# An antibody Fv against a tetratricopeptide repeat protein

Our target is a tetratricopeptide repeat protein from Planctomycetota.

Target sequence: MSEQTPGKLYDAAMKLKAEGNLEGCVDALKNILTIDPNHVQTHMALGVHQQKLGRFEEAIFHAKKVSELEPTDAFSFTQLSVIYQRCGKIFEAEEAMARAREIQGTPQRH

Starting design: VH: EVQLVESGGGLVQPGGSLKLSCAASGFPFSYYSINWVRQAPGKGLEWVARILIKFFNYDTYYADSVKDRFTISRDDSKNTAYLQMNNLKTEDTAVYYCARPGPARRDRPLYWGQGTLVTVSS VL: QTVVTQEPSLTVSPGGTVTLTCGSSTGAITTSDYVNWVQQKPGQAPRGLIGSTSNRLSGTPARFSGSLLGGKAALTLSGVQPEDEAEYYCLLYEGFRIVFGGGTKLTVL

Folding the sequences together gives this model.
Amino acid sequence: MSEQTPGKLYDAAMKLKAEGNLEGCVDALKNILTIDPNHVQTHMALGVHQQKLGRFEEAIFHAKKVSELEPTDAFSFTQLSVIYQRCGKIFEAEEAMARAREIQGTPQRH
Amino acid sequence: EVQLVESGGGLVQPGGSLKLSCAASGFPFSYYSINWVRQAPGKGLEWVARILIKFFNYDTYYADSVKDRFTISRDDSKNTAYLQMNNLKTEDTAVYYCARPGPARRDRPLYWGQGTLVTVSS
Amino acid sequence: QTVVTQEPSLTVSPGGTVTLTCGSSTGAITTSDYVNWVQQKPGQAPRGLIGSTSNRLSGTPARFSGSLLGGKAALTLSGVQPEDEAEYYCLLYEGFRIVFGGGTKLTVL
Repeated sequence: MSEQTPGKLYDAAMKLKAEGNLEGCVDALKNILTIDPNHVQTHMALGVHQQKLGRFEEAIFHAKKVSELEPTDAFSFTQLSVIYQRCGKIFEAEEAMARAREIQGTPQRH
Repeated sequence: EVQLVESGGGLVQPGGSLKLSCAASGFPFSYYSINWVRQAPGKGLEWVARILIKFFNYDTYYADSVKDRFTISRDDSKNTAYLQMNNLKTEDTAVYYCARPGPARRDRPLYWGQGTLVTVSS
Repeated sequence: QTVVTQEPSLTVSPGGTVTLTCGSSTGAITTSDYVNWVQQKPGQAPRGLIGSTSNRLSGTPARFSGSLLGGKAALTLSGVQPEDEAEYYCLLYEGFRIVFGGGTKLTVL
């Protein structure tokens, strides 16, 4: 049968989003995690799209998973900060942004 | 040396206006949210307002007691935050402190200025 | 509307031990509340002492320790000195709000 790589499945999920089918996109992204539970790109997308659907706890879970999988990538924490803000978790957003700046080497103390 | 220096306090009649300034030095000002906290004579601390950084579109938040009368702002090019206070009431009489969050990722202790006194009295 | 409650006043002898508490009207305080403690000596601006429940800030003497105790945050002073006479505030972060406790006036006699 055809090869079903996470990358190919991800591209198919993004086509559903482009067609305006955000729920179908989310379902397809969740399906990728049954094959590769640590697929970073999928967790990133679920964070964004679940937030847009008002599923704040699920959005935060996936955004945090990205930062756990890539703890030295400042962008993982920048994305986490945006998701926290959009979900009304303002202090957590500020903490995540502070972490991103620390990884980039930006001073946060005296 | 982290420094926050408030200015602009004084005596004003009820219904009047004042604009406070908080001049910052010794740290990268644009990386931190700024808070105003006040303390009425003989009373405890009360949070007044917060302004976020540019990344968060400078979003602002206010205590219910001052909402629609006070406006917090910042000018990152001048390392300065402001508190515009309109329609002042006698209960707004207090020492006004500006403060920023602490350096640790999960620590939120506030670094404080020395305060500026606002007295609202007939 | 969250109310943060502290003892209004406490007295301790020099060299003694005292514990200040900080409770929330919304439920038990946990490490996820990231409680902070602020000291204000008479006539001075406040200064931070403890962040994230137990983390001593730069310049905070070792005799100050933060912890959780019976669903409240606690600040324990062991070996109290006369200069510790001050008002102590705890604070919580709730959404976008900072909620201060009413403060505990610590008298050292």

Every structure and every effect on binding here comes from computational prediction, and none from an experiment.

## The aromatic contacts and their neighbours

We begin with H:F55Y and L:G95V, and with these edits the binder is predicted to hold the target less tightly than the starting design does. (H: and L: mark the binder's heavy and light chains, target residues have no prefix, and each chain is numbered sequentially.) H:F55 rests against V82 and M97, while L:G95 grazes G88, I90 and F91. After the edits, the binder cannot be placed with confidence. A hydroxyl may suit that greasy patch poorly, or valine may need more room than glycine leaves, but we can't separate the two.

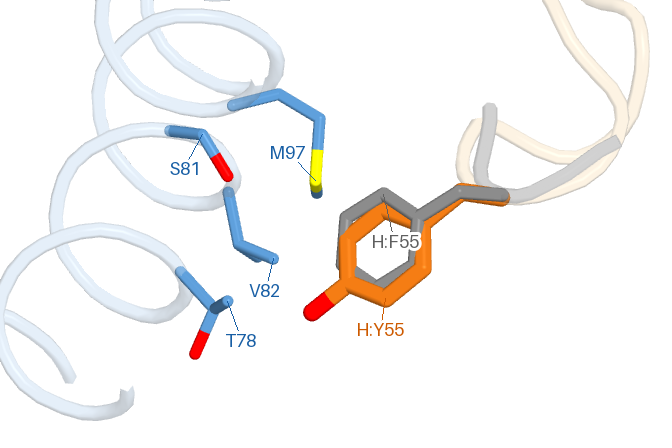
H:F55Y near T78, S81, V82 and M97, with the old side chain in gray, the new one in orange and target residues in blue. The close-ups each come from a single predicted structure, whose polar contacts are dashed; some don't hold up in repeat predictions, and the text doesn't count them.

Next come H:S33N, H:R106K and L:Y93K, and the modelled complex is looser than with the starting design. Originally, H:S33 hydrogen bonds to E94, L:Y93 lies against F91, and H:R106 has no lasting contact. The variant gives no reliable structure. Lengthening the serine or replacing a ring with a charge could each disturb a contact, though neither is tested alone.

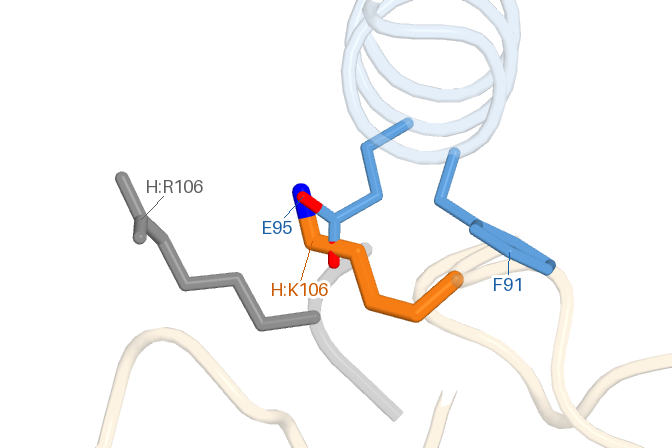
H:R106K with F91 and E95, the variant overlaid on the earlier design's pose.

Together, H:Y31D and L:Y93F probably impair binding, according to the prediction. H:Y31 leans on R101 and T106, and L:Y93 on F91. You might expect aspartate to pair with R101, but it also gives up a broad ring surface. The variant's placement is too uncertain to show whether such a pair forms.

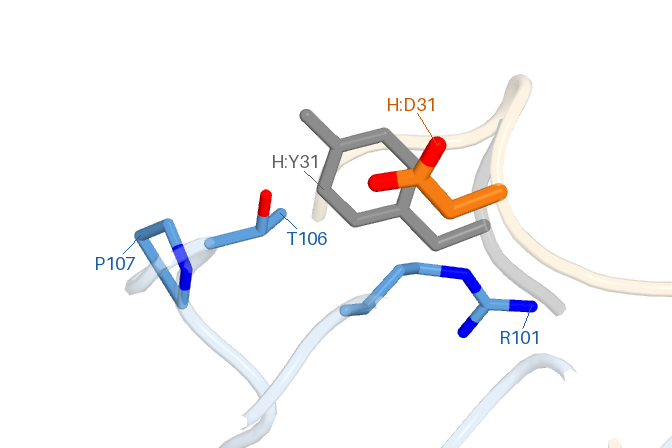
H:Y31D beside R101, T106 and P107.

Introduced into the starting design, H:R50Y, H:D59W and H:R106Y are a predicted setback for binding. Before the edits, H:D59 hydrogen bonds to Q85, and H:R50 brushes I90 and E94. Three charged side chains become bulky rings, and no dependable arrangement emerges. Crowding or lost polar contacts are both plausible causes.

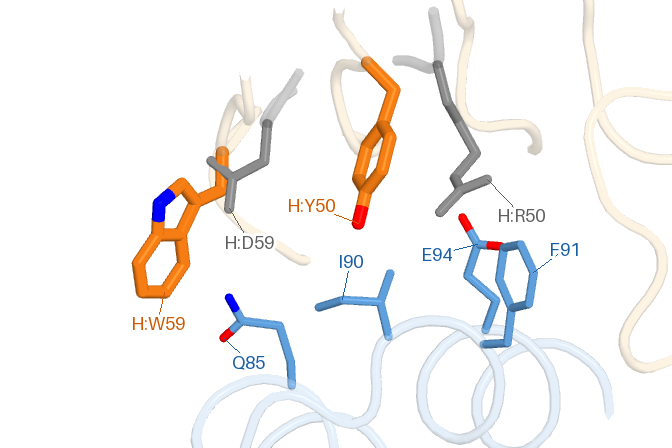
H:R50Y and H:D59W among Q85, I90, F91 and E94.

Now take L:Y93F on its own: computed affinity is diminished versus the starting design, which is still the best design so far. Tyrosine contacts F91, and phenylalanine keeps the ring, removing only the hydroxyl. Even so, the binder no longer settles into a clear position. The hydroxyl seems to matter in this setting, for a reason the contacts don't reveal.

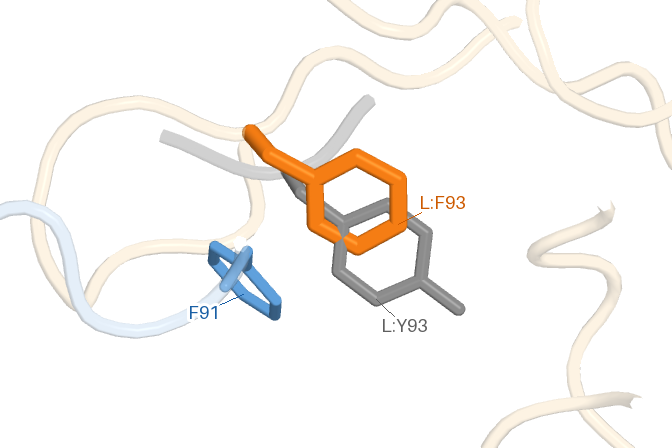
L:Y93F next to F91.

## The target's tail and the rim around I90

Were the binder to take on H:P28T and H:G102S, the predicted result would be a large improvement in binding. Neither original residue has a steady contact with the target. H:T28 has none either, and H:S102 only skims H110, at the end of the target's tail.

So look at the neighbours. H:P103 now sits against F91, E94 and E95, and H:R105 is no longer close to the like charge of R99. Exchanging a proline or a glycine alters the shapes a backbone can adopt, so the loops may be settling better against the target. We can't credit either edit alone, and both go forward in the best design so far.

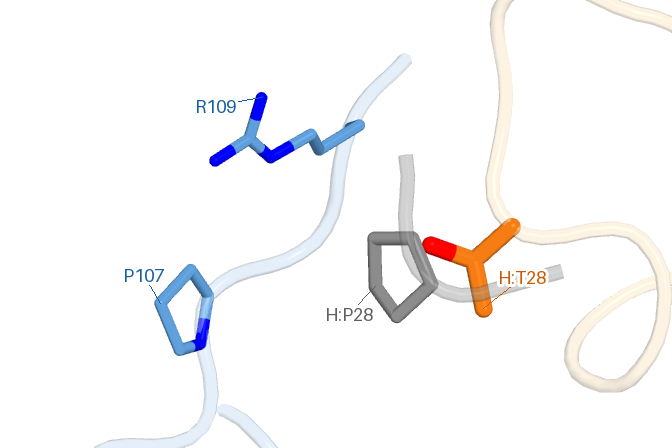
H:P28T with P107 and R109.

With L:F96M added, the binder appears in the prediction to bind far less tightly. L:F96 presses against I90, whereas the methionine variant has no trustworthy placement. Both side chains are hydrophobic, so greasiness alone is evidently not enough. Perhaps a long, flexible chain fits this spot poorly. We keep the phenylalanine.

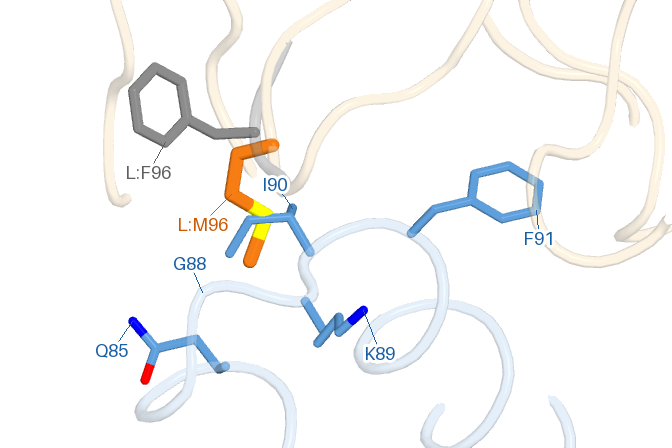
L:F96M near Q85, G88, K89, I90 and F91, the variant overlaid on the earlier design's pose.

The complex bearing H:T28S is expected to be looser than with the best design so far. Neither threonine nor serine stays in contact with the target, so the contacts offer no explanation. Threonine's branched side chain may help shape the first heavy-chain loop, but that is an inference. H:T28 stays.

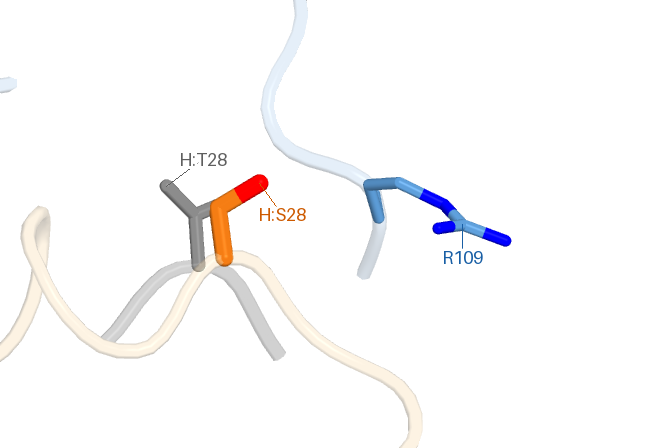
H:T28S with R109.

## The helical face from S81 to R101

H:F56N probably impairs binding, and by a large predicted margin. The phenylalanine spreads across S81, Q85, A93, E94 and M97. Asparagine engages only Q85, touching it and hydrogen bonding to it. Elsewhere, H:P103 loses E94 and E95, and H:R108 loses F91. There are gains too, as H:F55 reaches T78 and H:R105 forms a salt bridge with E102, but they apparently cannot replace a ring that covers this surface. We leave the edit behind.

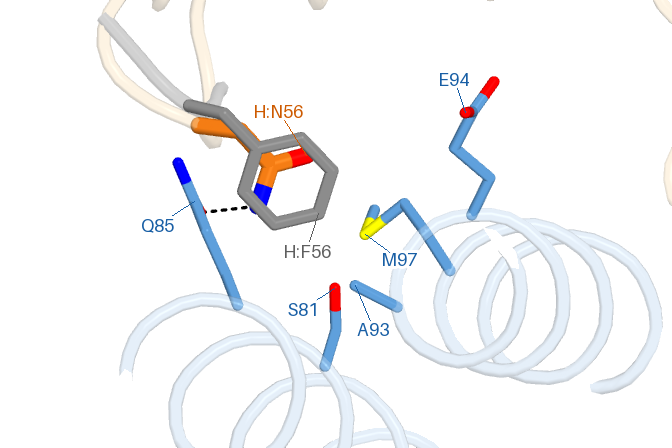
H:F56N among S81, Q85, A93, E94 and M97.

Introduced into the same design, H:A104W is a setback for modelled binding. Alanine lightly touches A98 and Q108. Tryptophan lies more fully against Q108, but it has no contact with A98 and makes no hydrogen bond to the target. Its large double ring may fit awkwardly here, and we don't carry it forward.

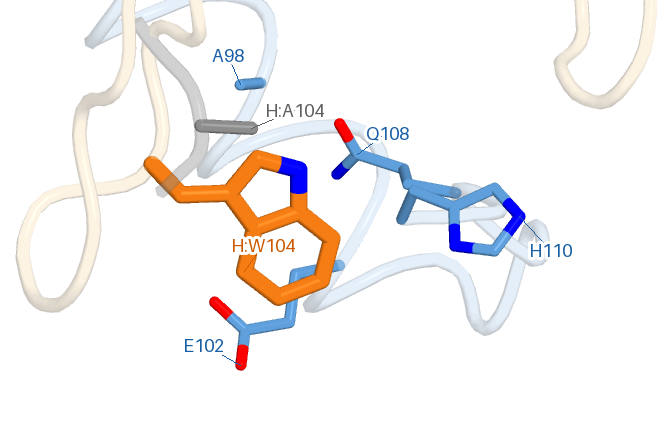
H:A104W near A98, E102, Q108 and H110.

Now H:F56Y: predicted affinity improves over the best design so far. Where phenylalanine makes only packing contacts, tyrosine hydrogen bonds to S81 and to the backbone of A93. It still rests on Q85 and A93, although the contacts with E94 and M97 drop away. Put this beside the asparagine result, and the site seems to reward hydrogen bonding when the ring is kept. H:Y56 joins the best design so far.

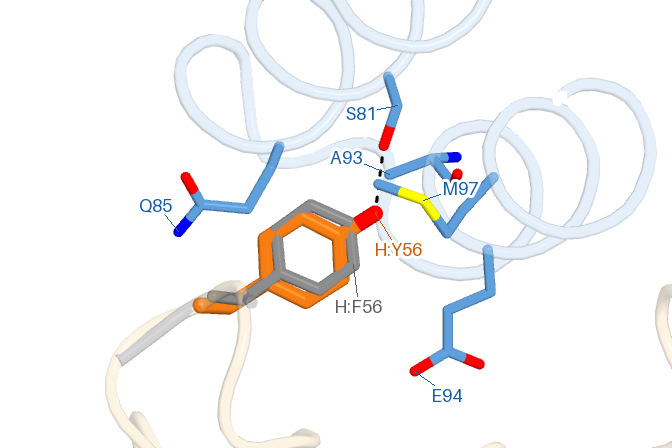
H:F56Y among S81, Q85, A93, E94 and M97.

If this binder takes on H:A104Y, L:Y93F and L:F96A, the computed result is a further improvement in binding. In place of alanine's glancing contacts, H:Y104 lies against A98, R101 and Q108 and hydrogen bonds to R101, a partner that tryptophan doesn't engage. L:F93 keeps the contact with F91. L:F96 by now only grazes G88 and I90, and the smaller L:A96 tucks against I90.

The surroundings shift as well. H:R50 moves from I90 to F91, H:P103 trades F91 for A98, and H:S102 gains a hydrogen bond to the backbone of H110, while H:Y32 loses its bond to the backbone of R109.

It is tempting to credit H:Y104, but no trial isolates it. Remember, too, that L:Y93F alone lowers the starting design's predicted affinity. Here it may be helpful, tolerated or simply outweighed. All three edits go forward.

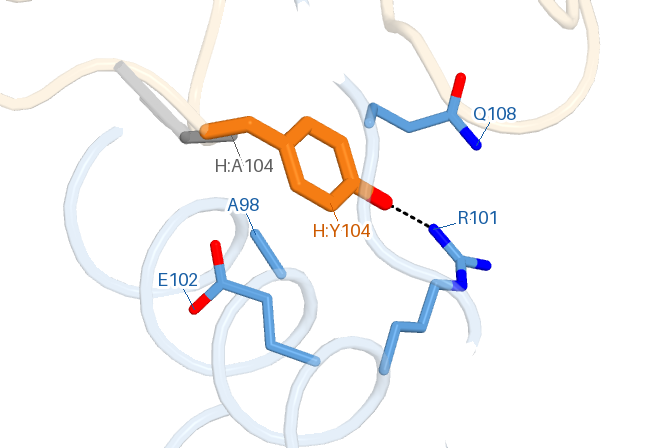
H:A104Y beside A98, R101, E102 and Q108.

## The contacts around E94 and H110

With H:I53E, H:R100N and H:Y104N, the binder is predicted to bind far less tightly than the best design so far. Beforehand, H:I53 just reaches R101, H:R100 hydrogen bonds to the backbone of H110, and H:Y104 spans the helix and the tail. The variant can't be positioned reliably. The shorter asparagines may fall short of those partners, and a glutamate near R101 evidently does not rescue the combination.

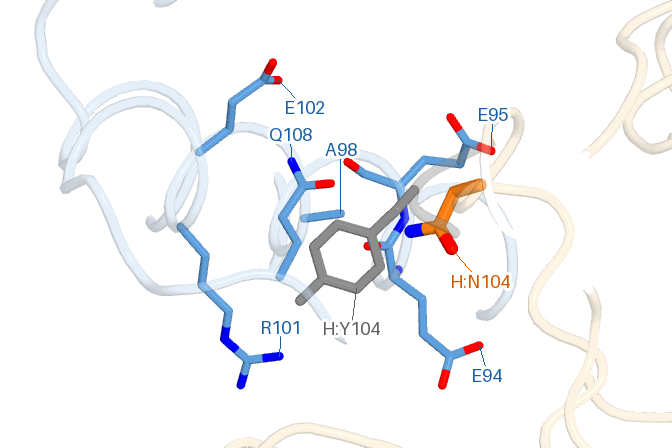
H:Y104N with E94, E95, A98, R101, E102 and Q108.

The complex bearing H:R50K, H:L52K and L:R97I is modelled as far looser than with the best design so far. In that design, H:R50 lies against F91 and forms a salt bridge with E94, H:L52 contacts I90, and L:R97 brushes F91. We have no convincing structure for the variant. Lysine keeps arginine's charge but lacks its flat end group, and at H:52 it puts a charge beside a hydrophobic partner. Either could be costly.

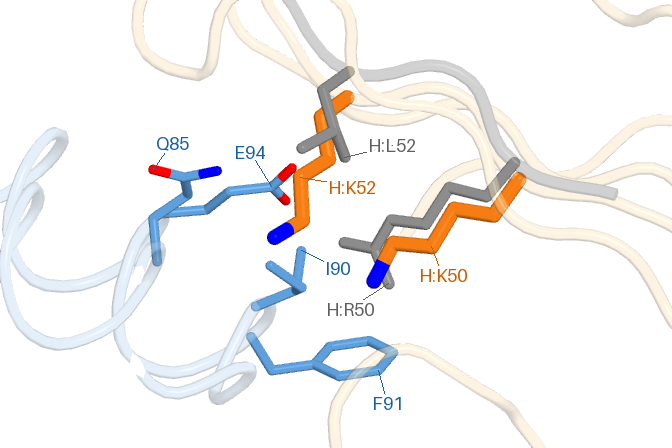
H:R50K and H:L52K near Q85, I90, F91 and E94, the variant overlaid on the earlier design's pose.

H:S102Y and H:P103Y together are expected to impair binding. The serine's hydrogen bond to the H110 backbone gives way to a faint contact. H:Y103 still touches E94 and E95, and even hydrogen bonds to E94, but both it and H:Y104 lose A98. H:P101 also leaves F91, and H:Y31 exchanges its Q108 contact for a backbone hydrogen bond to R101. Two large rings, with the proline gone, may distort a closely fitted loop. We keep neither.

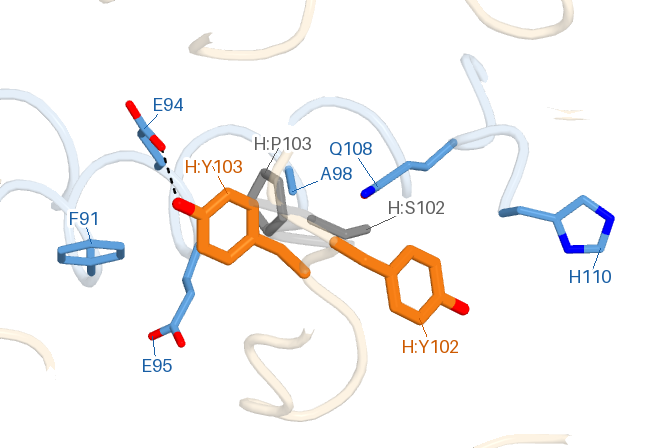
H:S102Y and H:P103Y with F91, E94, E95, A98, Q108 and H110.

Introduced into the best design so far, H:T28L, H:R50L and L:E94L are a large setback for predicted binding. H:L28 makes fuller contact with Q108 than threonine does, and position L:94 has no steady contact before or after. H:L50 touches I90, but gives up both F91 and the salt bridge with the target's E94.

Further off, H:Y56 shifts its packing from A93 to S81 and H:Y61 gains a hydrogen bond to Q85, while H:P101 loses F91 and H:S102 loses its bond to H110. The missing salt bridge is a reasonable suspect, although H:R50 is never edited alone.

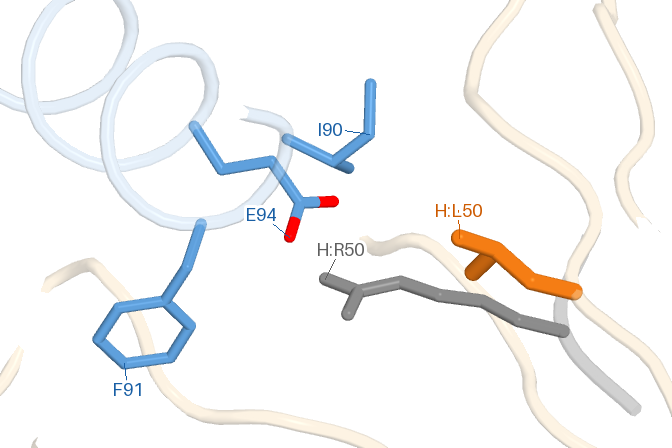
H:R50L beside the target's I90, F91 and E94.

## The interface as a whole

The best design of the series carries H:P28T, H:F56Y, H:G102S, H:A104Y, L:Y93F and L:F96A. Its predicted binding is far better than the starting design's, and its interface is modelled with confidence.

Final design: VH: EVQLVESGGGLVQPGGSLKLSCAASGFTFSYYSINWVRQAPGKGLEWVARILIKFYNYDTYYADSVKDRFTISRDDSKNTAYLQMNNLKTEDTAVYYCARPSPYRRDRPLYWGQGTLVTVSS VL: QTVVTQEPSLTVSPGGTVTLTCGSSTGAITTSDYVNWVQQKPGQAPRGLIGSTSNRLSGTPARFSGSLLGGKAALTLSGVQPEDEAEYYCLLFEGARIVFGGGTKLTVL

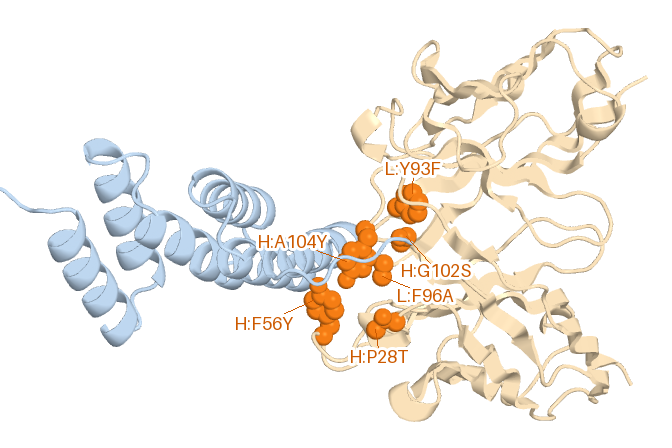
The whole final complex, with the target in pale blue, the binder in pale orange and side chains that differ from the start as orange spheres.

So what does this target want? On its helices, the predictions favor rings with well-placed polar groups. H:F55 covers V82 and M97, and tyrosine at H:56, the one improvement isolated by a single edit, adds hydrogen bonds to S81 and the A93 backbone. Tyrosine at H:104 reaches A98, R101 and Q108, though its support comes from a combined edit.

Around I90 and F91, the favored design offers hydrophobic surface from H:L52, H:Y61, H:P101, L:F93 and a small L:A96. Polar partners lie alongside: H:R50 and H:S33 meet E94, H:R108 meets E95, and H:D59 meets Q85. At the tail, H:Y31 and H:Y32 rest on Q108, while H:R100 and H:S102 hydrogen bond to the H110 backbone. The predictions also favor keeping the compact H:P103 against the helix, and threonine over serine at H:28.

As single edits, they disfavor asparagine at H:56, tryptophan at H:104 and methionine at L:96, as well as phenylalanine at L:93 in the starting design. Less directly, they argue against replacing H:R50, putting lysine in place of the hydrophobic partners of I90 and F91, or filling H:102 and H:103 with large rings.